Researcher: The target is the transcriptional regulator MntR from Pseudomonadota.

Target sequence: MTKNEEVLSSNLACFKKKTNNLQGFIQVRAAHRRELIDDYIELIADLIQERGEARQVDLALRLGVTQPTVAKMLKKLIASSLIKHKRYCGVSLTKQGRQLAYENHIRHKIVKTFLIDLGINKKIAQRDAEGIEHHVSNETLLAFIQFSKRFNK

Starting minibinder sequence: SEEEEKEVDKTIAEIKKLVDEGKGDEAAEKLEEALEKGDRFVKSMLLYKIYELKDANAGSPYKSEVYTDLLMMVRKSL

In silico complex, binder last:
């Protein structure tokens, strides 16, 4: 193998590594947007359960962000048909929003249970599940459920 | 809708009773009936409610196994 062939092979490996990093960045950005949407939907569901209503000021307080920041996100959630405006500066979940809240809760539970079954501390499993749950396919979630059944017998 | 949610709660209560009585196969039949008629919202709510039952019964190997099988049924239907 000549020196030119080694240089070409090295350049191709560098290019592939660069392309993989770009795909990873795109996937992390998409996962971050999904996490933010999920955080709002879960909090709206929690406030409605706790108080009967979810108001912009309460969301801002709970999330530690400004009311304009909350208002911007609420507009996006309305445009996505996940929430709707209510009188008195409140919001409520649409059917699609409640469906997403149920699905997100269950993704979290499936991943957390799997991590606990692997022997990971409950507190660490909670934190790691929050980081993983948005990146797993339905096929993977089914495998997690089946793993827990198999190894707990 | 509120009517769909009431029907899900009724189905969950029946499933809980059957599992408490050791009738896991009958609970699975009841769930399958609900899944045949339910849309994605109903299925997601069933998934959530059955997971709550599993958590509440983590100390029972039998009940935990039955609820895990039920969860897989709902998940596969989604």
């Amino acid at each position: 193998m000549t020196k030119n062939e080694e240089v070409l092979s090295s350049n191709l490996a560098c290019f592939k590594k660069k392309t993989n990093n770009l795909q990873g960045f795109i996937q992390v950005r998409a996962a971050h947007r999904r996490e933010l949407i999920d955080d709002y939907i879960e909090l709206i569901a929690d406030l409605i359960q706790e108080r009967g209503e979810a108001r912009q000021v309460d969301l801002a307080l709970r999330l530690g962000v400004t009311q304009p920041t909350v208002a911007k996100m609420l507009k996006k959630l309305i445009a996505s048909s996940l929430i709707k405006h209510k009188r008195y500066c409140g919001v409520s979940l649409t059917k699609q929003g409640r469906q997403l809240a149920y699905e997100n809760h269950i993704r979290h539970k499936i991943v957390k249970t799997f991590l606990i079954d692997l022997g990971i501390n409950k507190k660490i499993a909670q934190r790691d599940a929050e980081g993983i749950e948005h990146h797993v396919s339905n096929e993977t979630l089914l495998a997690f459920i089946q793993f827990s059944k198999r190894f707990n017998k | 809708s509120e009517e769909e949610e009431k029907e899900v709660d009724k189905t969950i209560a029946e499933i809980k009773k059957l599992v408490d009585e050791g009738k896991g196969d009958e609970a699975a039949e009841k769930l399958e009936e609900a899944l045949e008629k339910g849309d994605r919202f109903v299925k997601s709510m069933l998934l959530y409610k059955i997971y709550e039952l599993k958590d509440a019964n983590a100390g029972s190997p039998y009940k935990s196994e039955v609820y895990t099988d039920l969860l897989m049924m709902v998940r596969k239907s989604l």

Every structure and every effect on binding here is computed by a structure prediction model, and none is measured.

The first trial makes D55E in the binder's helix 3 and E65S in helix 4. What happens?

Modeller: The pair is predicted to boost binding and becomes the working design. The longer E55 keeps the salt bridge to target K109, while position 65 only grazes target K149 before and after. Binder Y51 also gains a hydrogen bond to target T113. Neither mutation can be credited alone.

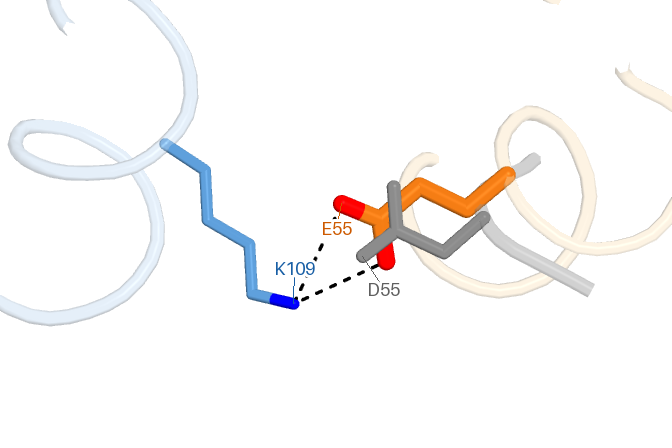
D55E beside target K109, with the old side chain gray, the new one orange and target residues blue. These views use one predicted model apiece and draw its polar contacts as dashes; the text goes by what most predictions agree on, which may be fewer bonds.

Researcher: What about adding S44A and Y51I in helix 3, with R75L in helix 4?

Modeller: This scores above the working design, and all three are carried forward. A44 gives up a hydrogen bond to target E103, and I51 loses tyrosine's hydrogen bonds but still rests against target I106 and K109. L75 stays on target L142, shedding both a hydrogen bond to N138 and a positive charge near R107. Binder L71 now meets target I145. Less repulsion and better nonpolar packing may outweigh the lost bonds.

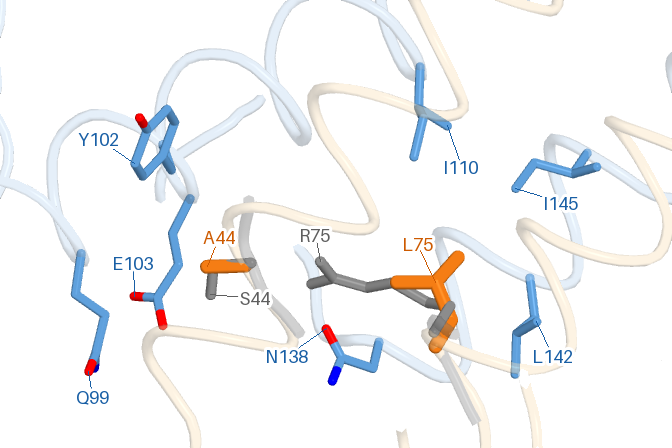
R75L and S44A, with target residues including E103, N138 and L142.

Researcher: And if A44S alone puts the serine back?

Modeller: It scores about the same, so A44 stays. Serine regains the hydrogen bond to target E103, which alanine only brushes. That bond seems to add little, perhaps because both partners can bond to water instead.

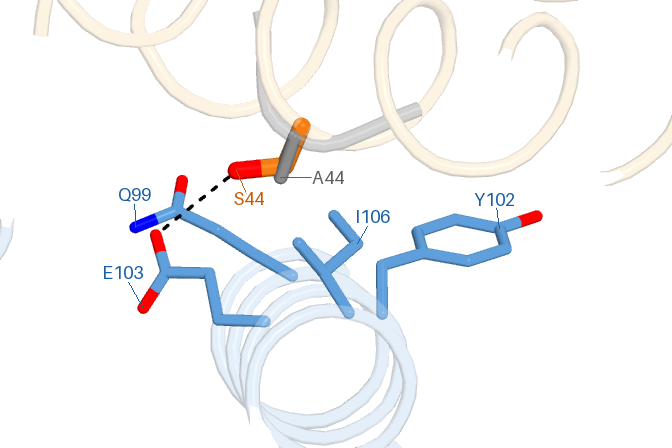
A44S among target Q99, Y102, E103 and I106.

Researcher: How does M45W in helix 3 fare?

Modeller: It is predicted to diminish binding sharply. Both side chains lie against target Y102, but binder L71 loses its contact with target I145. The bulky, rigid tryptophan may shift how the helices sit, where flexible methionine can adapt.

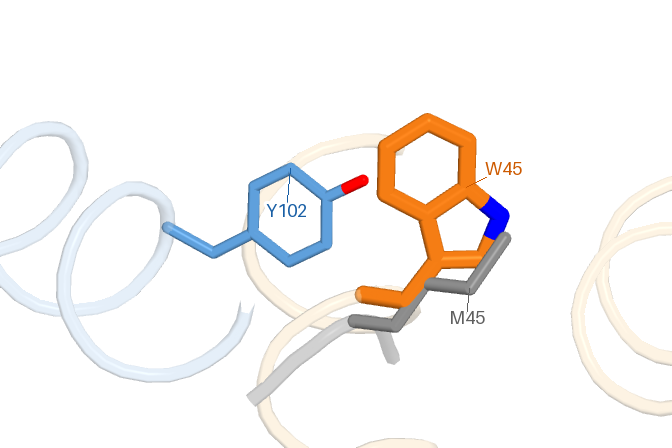
M45W next to target Y102.

Researcher: The next trial combines I51V and E55Y, both in helix 3.

Modeller: That variant is expected to be a much weaker binder. The smaller V51 still reaches target I106 and K109. Y55 lies along K109 and hydrogen bonds to target T113, but cannot form the salt bridge. Losing the charge pair is a plausible cause, though valine may contribute.

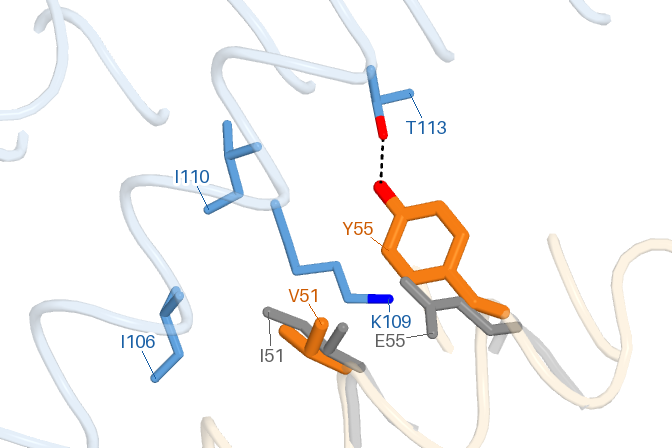
I51V and E55Y with target I106, K109, I110 and T113.

Researcher: What does L75R do by itself?

Modeller: It scores far below the working design. Leucine sits against target L142, whereas the arginine variant cannot be placed reliably. Earlier, R75 lay close to target R107, so I infer that this spot prefers a nonpolar side chain to another positive charge.

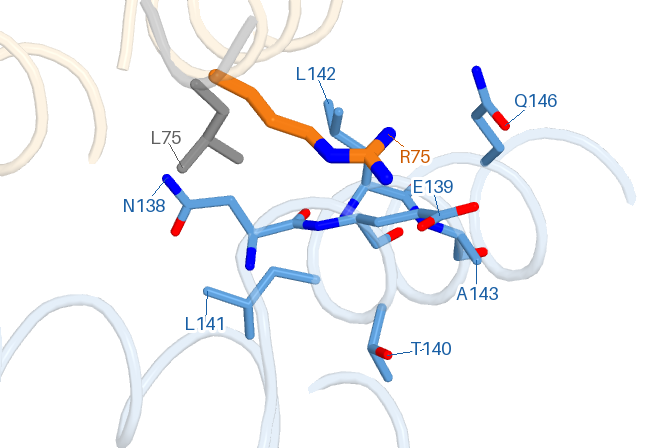
L75R laid onto the earlier design's pose, near target N138, L142 and Q146.

Researcher: And T68A, in helix 4?

Modeller: T68A is predicted to boost binding and joins the working design. Threonine and alanine both only skim target I145 and K149, and binder L71 loses its packing against I145. The contacts don't explain this gain.

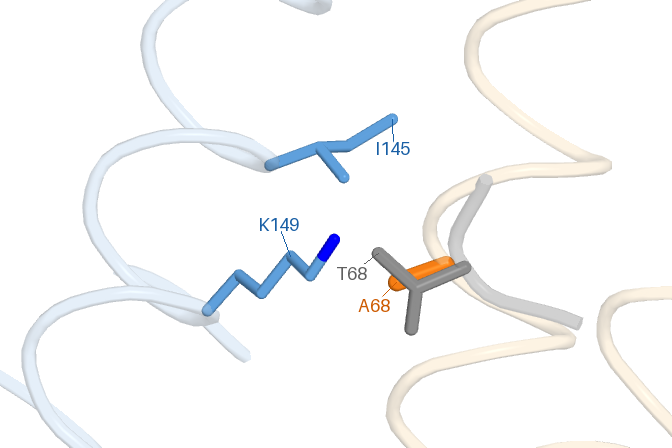
T68A beside target I145 and K149.

Researcher: Suppose E4W in helix 1 comes with R40L in helix 3.

Modeller: A far weaker binder is expected. In the working design, E4 forms a salt bridge with target K95, while R40 pairs with target E103 and leans on Q99. Hydrophobic replacements cannot pair with those charges, which may be why no dependable bound arrangement emerges.

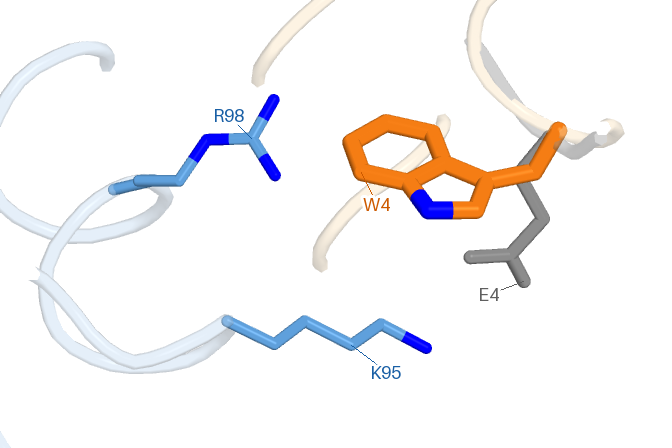
E4W superimposed on the earlier design's pose, with target K95 and R98.

Researcher: What comes of R40P and L47P in helix 3, plus L78V at the binder's tail?

Modeller: Together they are predicted to diminish binding greatly, and the binder's placement becomes uncertain. They remove R40's charge and the leucine that rests on target I106, while L78 hardly reaches target N138 to begin with. Proline lacks the backbone NH that helical hydrogen bonds use, so helix 3 may also distort.

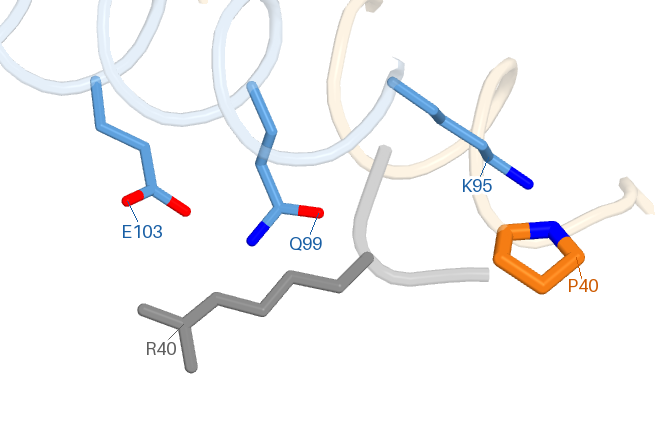
R40P laid onto the earlier design's pose, near target K95, Q99 and E103.

Researcher: How about F41Y and I51N in helix 3, with D69L in helix 4?

Modeller: This trial scores below the working design. Y41 keeps phenylalanine's contacts and adds a hydrogen bond to target R98. However, positions 51 and 55 both stop packing against target K109, and L69 trades a salt bridge with target K149 for simple contact. Either the polar N51 or the missing charge could be responsible.

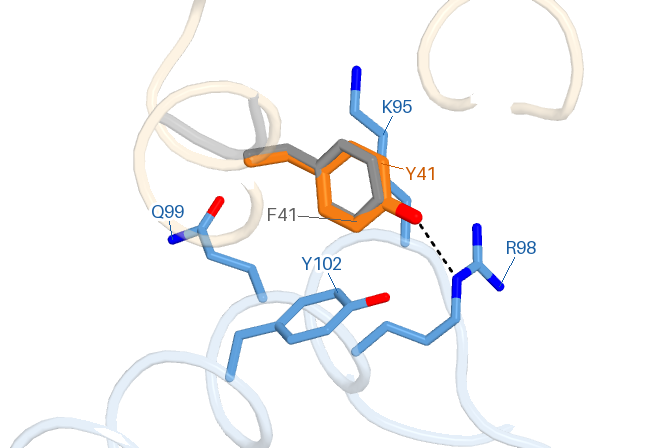
F41Y among target K95, R98, Q99 and Y102.

Researcher: And F41Y with S1D, at the binder's N terminus?

Modeller: Predicted binding is essentially unchanged, and neither is kept. Position 1 stays at the fringe of target K95 and R98, and Y41 again hydrogen bonds to R98 without evident benefit. This suggests that the previous loss comes from I51N, D69L or both.

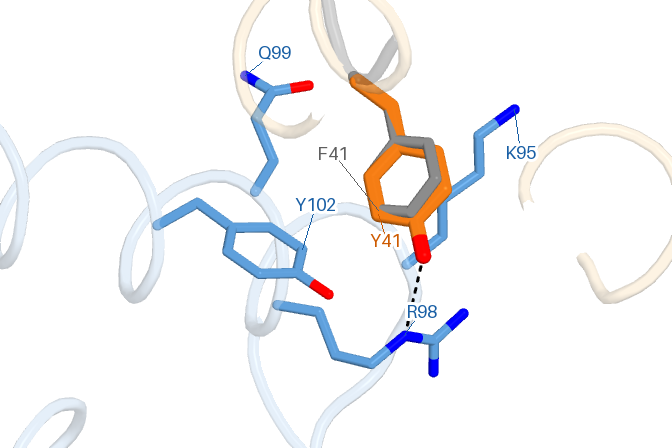
F41Y with target K95, R98, Q99 and Y102.

Researcher: What happens with E4Q and S65E?

Modeller: The pair is predicted to diminish binding. Neutral Q4 loses the salt bridge to target K95, while E65 settles against target K149 and forms one with K153. The new charge pair may not make up for the old, or glutamate may itself be unfavorable at 65.

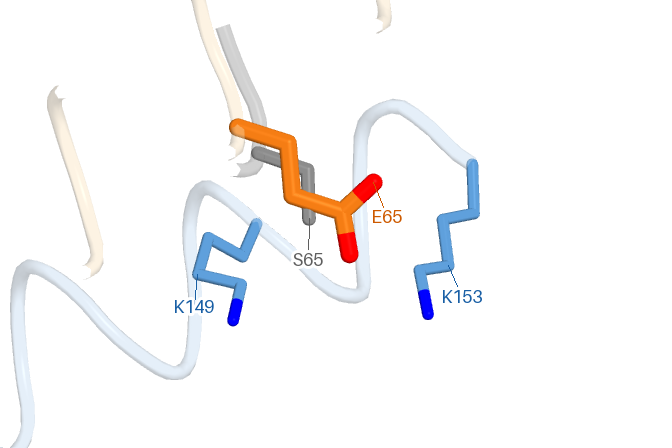
S65E beside target K149 and K153.

Researcher: Next is E55I, together with K76E in helix 4.

Modeller: That scores far below the working design, with no trustworthy placement on the target. E55I removes the charge that pairs with target K109, and K76E puts an acid where lysine lies against target L142. Both trials so far that remove the acid at 55 fare badly, though neither isolates it.

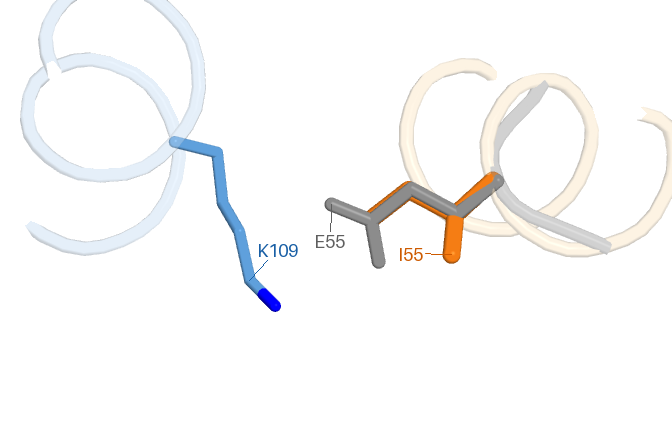
E55I superimposed on the earlier design's pose, beside target K109.

Researcher: What do I51F, S65T and L75I do together?

Modeller: They score about level with the working design, which stays as it is. F51 extends to target I110, T65 meets target K149, and I75 touches target N138 as well as L142. Binder Y48 and A68 also gain packing, while E55 loses some against target K109. Positions 51 and 75 appear to tolerate other hydrophobic shapes, but added contact need not bring a gain.

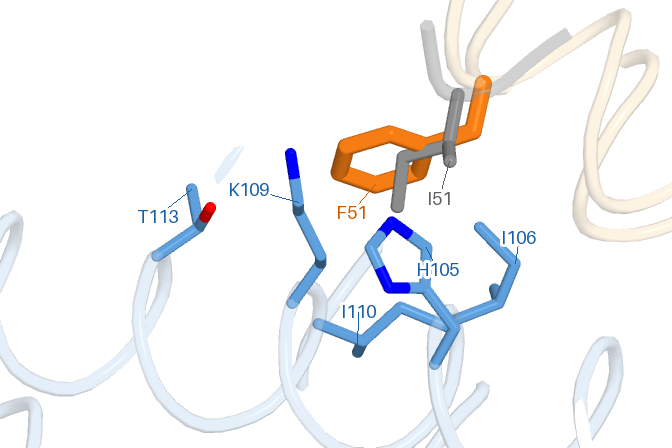
I51F with target H105, I106, K109, I110 and T113.

Researcher: And M45I in helix 3 with M72Q in helix 4?

Modeller: This is expected to be a weaker binder. I45 still contacts target Y102, and Q72 keeps target L142 and I145 while hydrogen bonding to Q146. A polar amide may suit that greasy patch less than methionine does, or branched isoleucine may fit less well at 45.

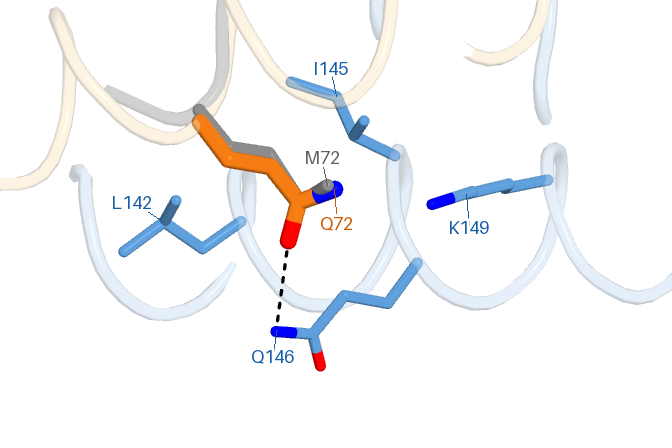
M72Q among target L142, I145, Q146 and K149.

Researcher: What does A44M do alone?

Modeller: It is predicted to diminish binding substantially. In the working design, A44 now nestles against target Q99 and Y102, whereas methionine reaches E103 and I106. Although some packing is gained elsewhere, binder F41 loses its backbone hydrogen bond to target Q99, and E55 its packing against target K109. A long side chain here probably nudges helix 3 out of place.

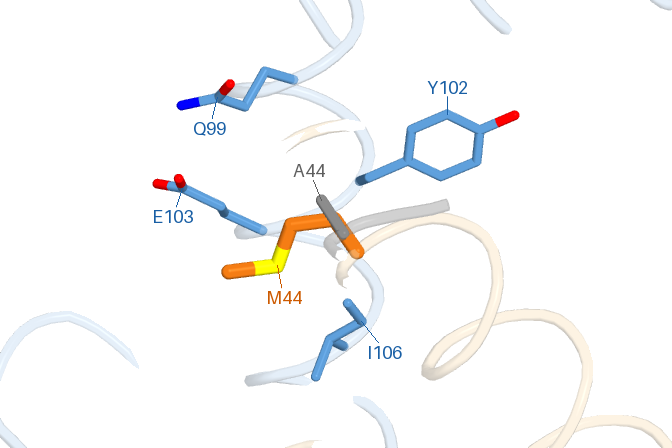
A44M among target Q99, Y102, E103 and I106.

Researcher: How about A44S with I51Y?

Modeller: The pair scores above the working design, and both are kept. S44 adds contact with target E103. Y51 holds on to target I106 and K109 and hydrogen bonds to the K109 backbone and T113. Binder Y48 gains contact with target I106, while F41 leaves target Y102. Since A44S alone makes little difference in an earlier design, tyrosine is the likelier source. Both restore starting residues, so a winning combination like the second trial's can apparently hide an unhelpful mutation.

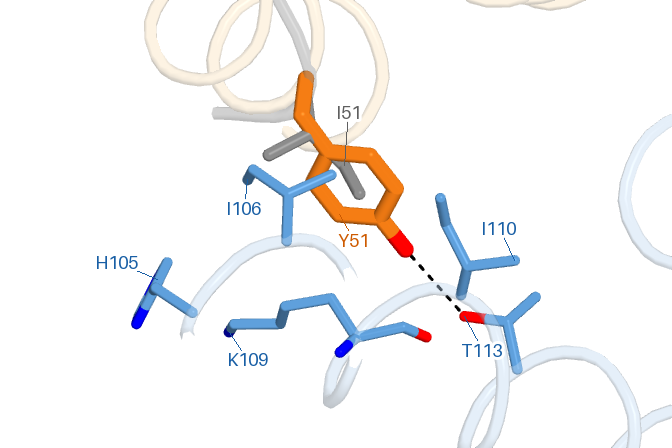
I51Y with target H105, I106, K109, I110 and T113.

Researcher: And R40K with D69A?

Modeller: A weaker binder is expected, so neither is kept. K40 still lies against target Q99 but loses the salt bridge to E103, perhaps because lysine has less reach than arginine. A69 loses the bridge to target K149. Binder F41 regains contact with target Y102, which seemingly does not compensate.

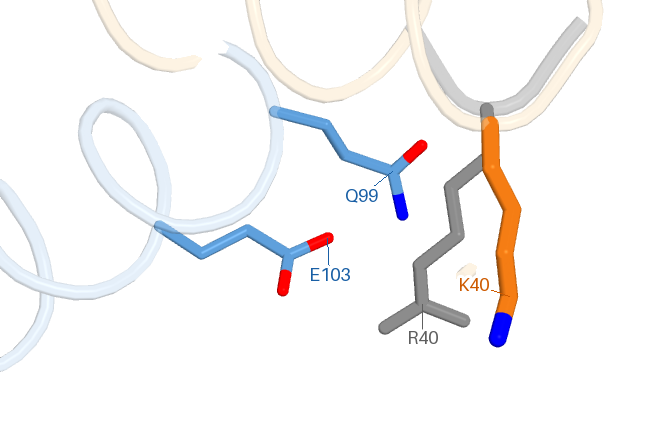
R40K beside target Q99 and E103.

Researcher: Which design ranks highest overall?

Modeller: The working design after A44S and I51Y, which is expected to be a far stronger binder than the start and has a confidently predicted interface. Its net mutations are D55E, E65S, T68A and R75L.

Final sequence: SEEEEKEVDKTIAEIKKLVDEGKGDEAAEKLEEALEKGDRFVKSMLLYKIYELKEANAGSPYKSSVYADLLMMVLKSL

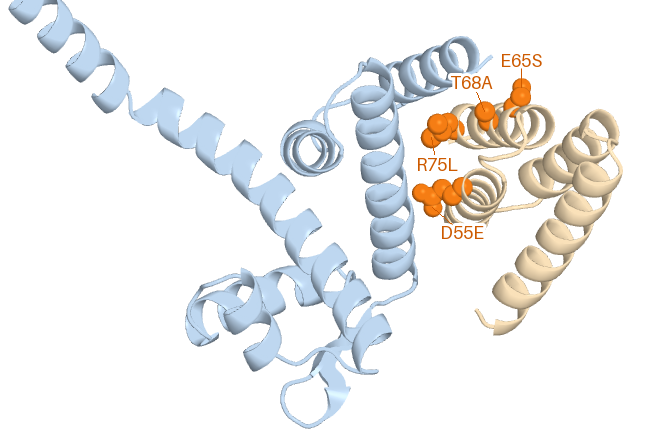
The whole final complex, with the target pale blue, the binder pale orange and side chains that differ from the start as orange spheres.

Researcher: What does this target want from a binder?

Modeller: The predictions favor a largely nonpolar face bordered by complementary charges. On binder helix 3, an aromatic residue at 41 lies against target K95, R98 and Q99, while M45, L47 and Y48 cover target Y102, H105 and I106. Position 44 does best small, as alanine or serine, and tyrosine at 51 combines packing with hydrogen bonds. On helix 4, L71, M72, L75 and the K76 side chain cover the patch around target L142 and I145, and alanine is preferred to threonine at 68.

Around that face, the favored design pairs binder E4 and D39 with target K95, E5 with R98, E55 with K109, D69 with K149, and R40 with E103. Variants that break such pairs score lower, though always with other mutations present. The predictions argue most directly against methionine at 44, tryptophan at 45 and arginine at 75, and more tentatively against prolines in helix 3 or polar amides at 51 and 72.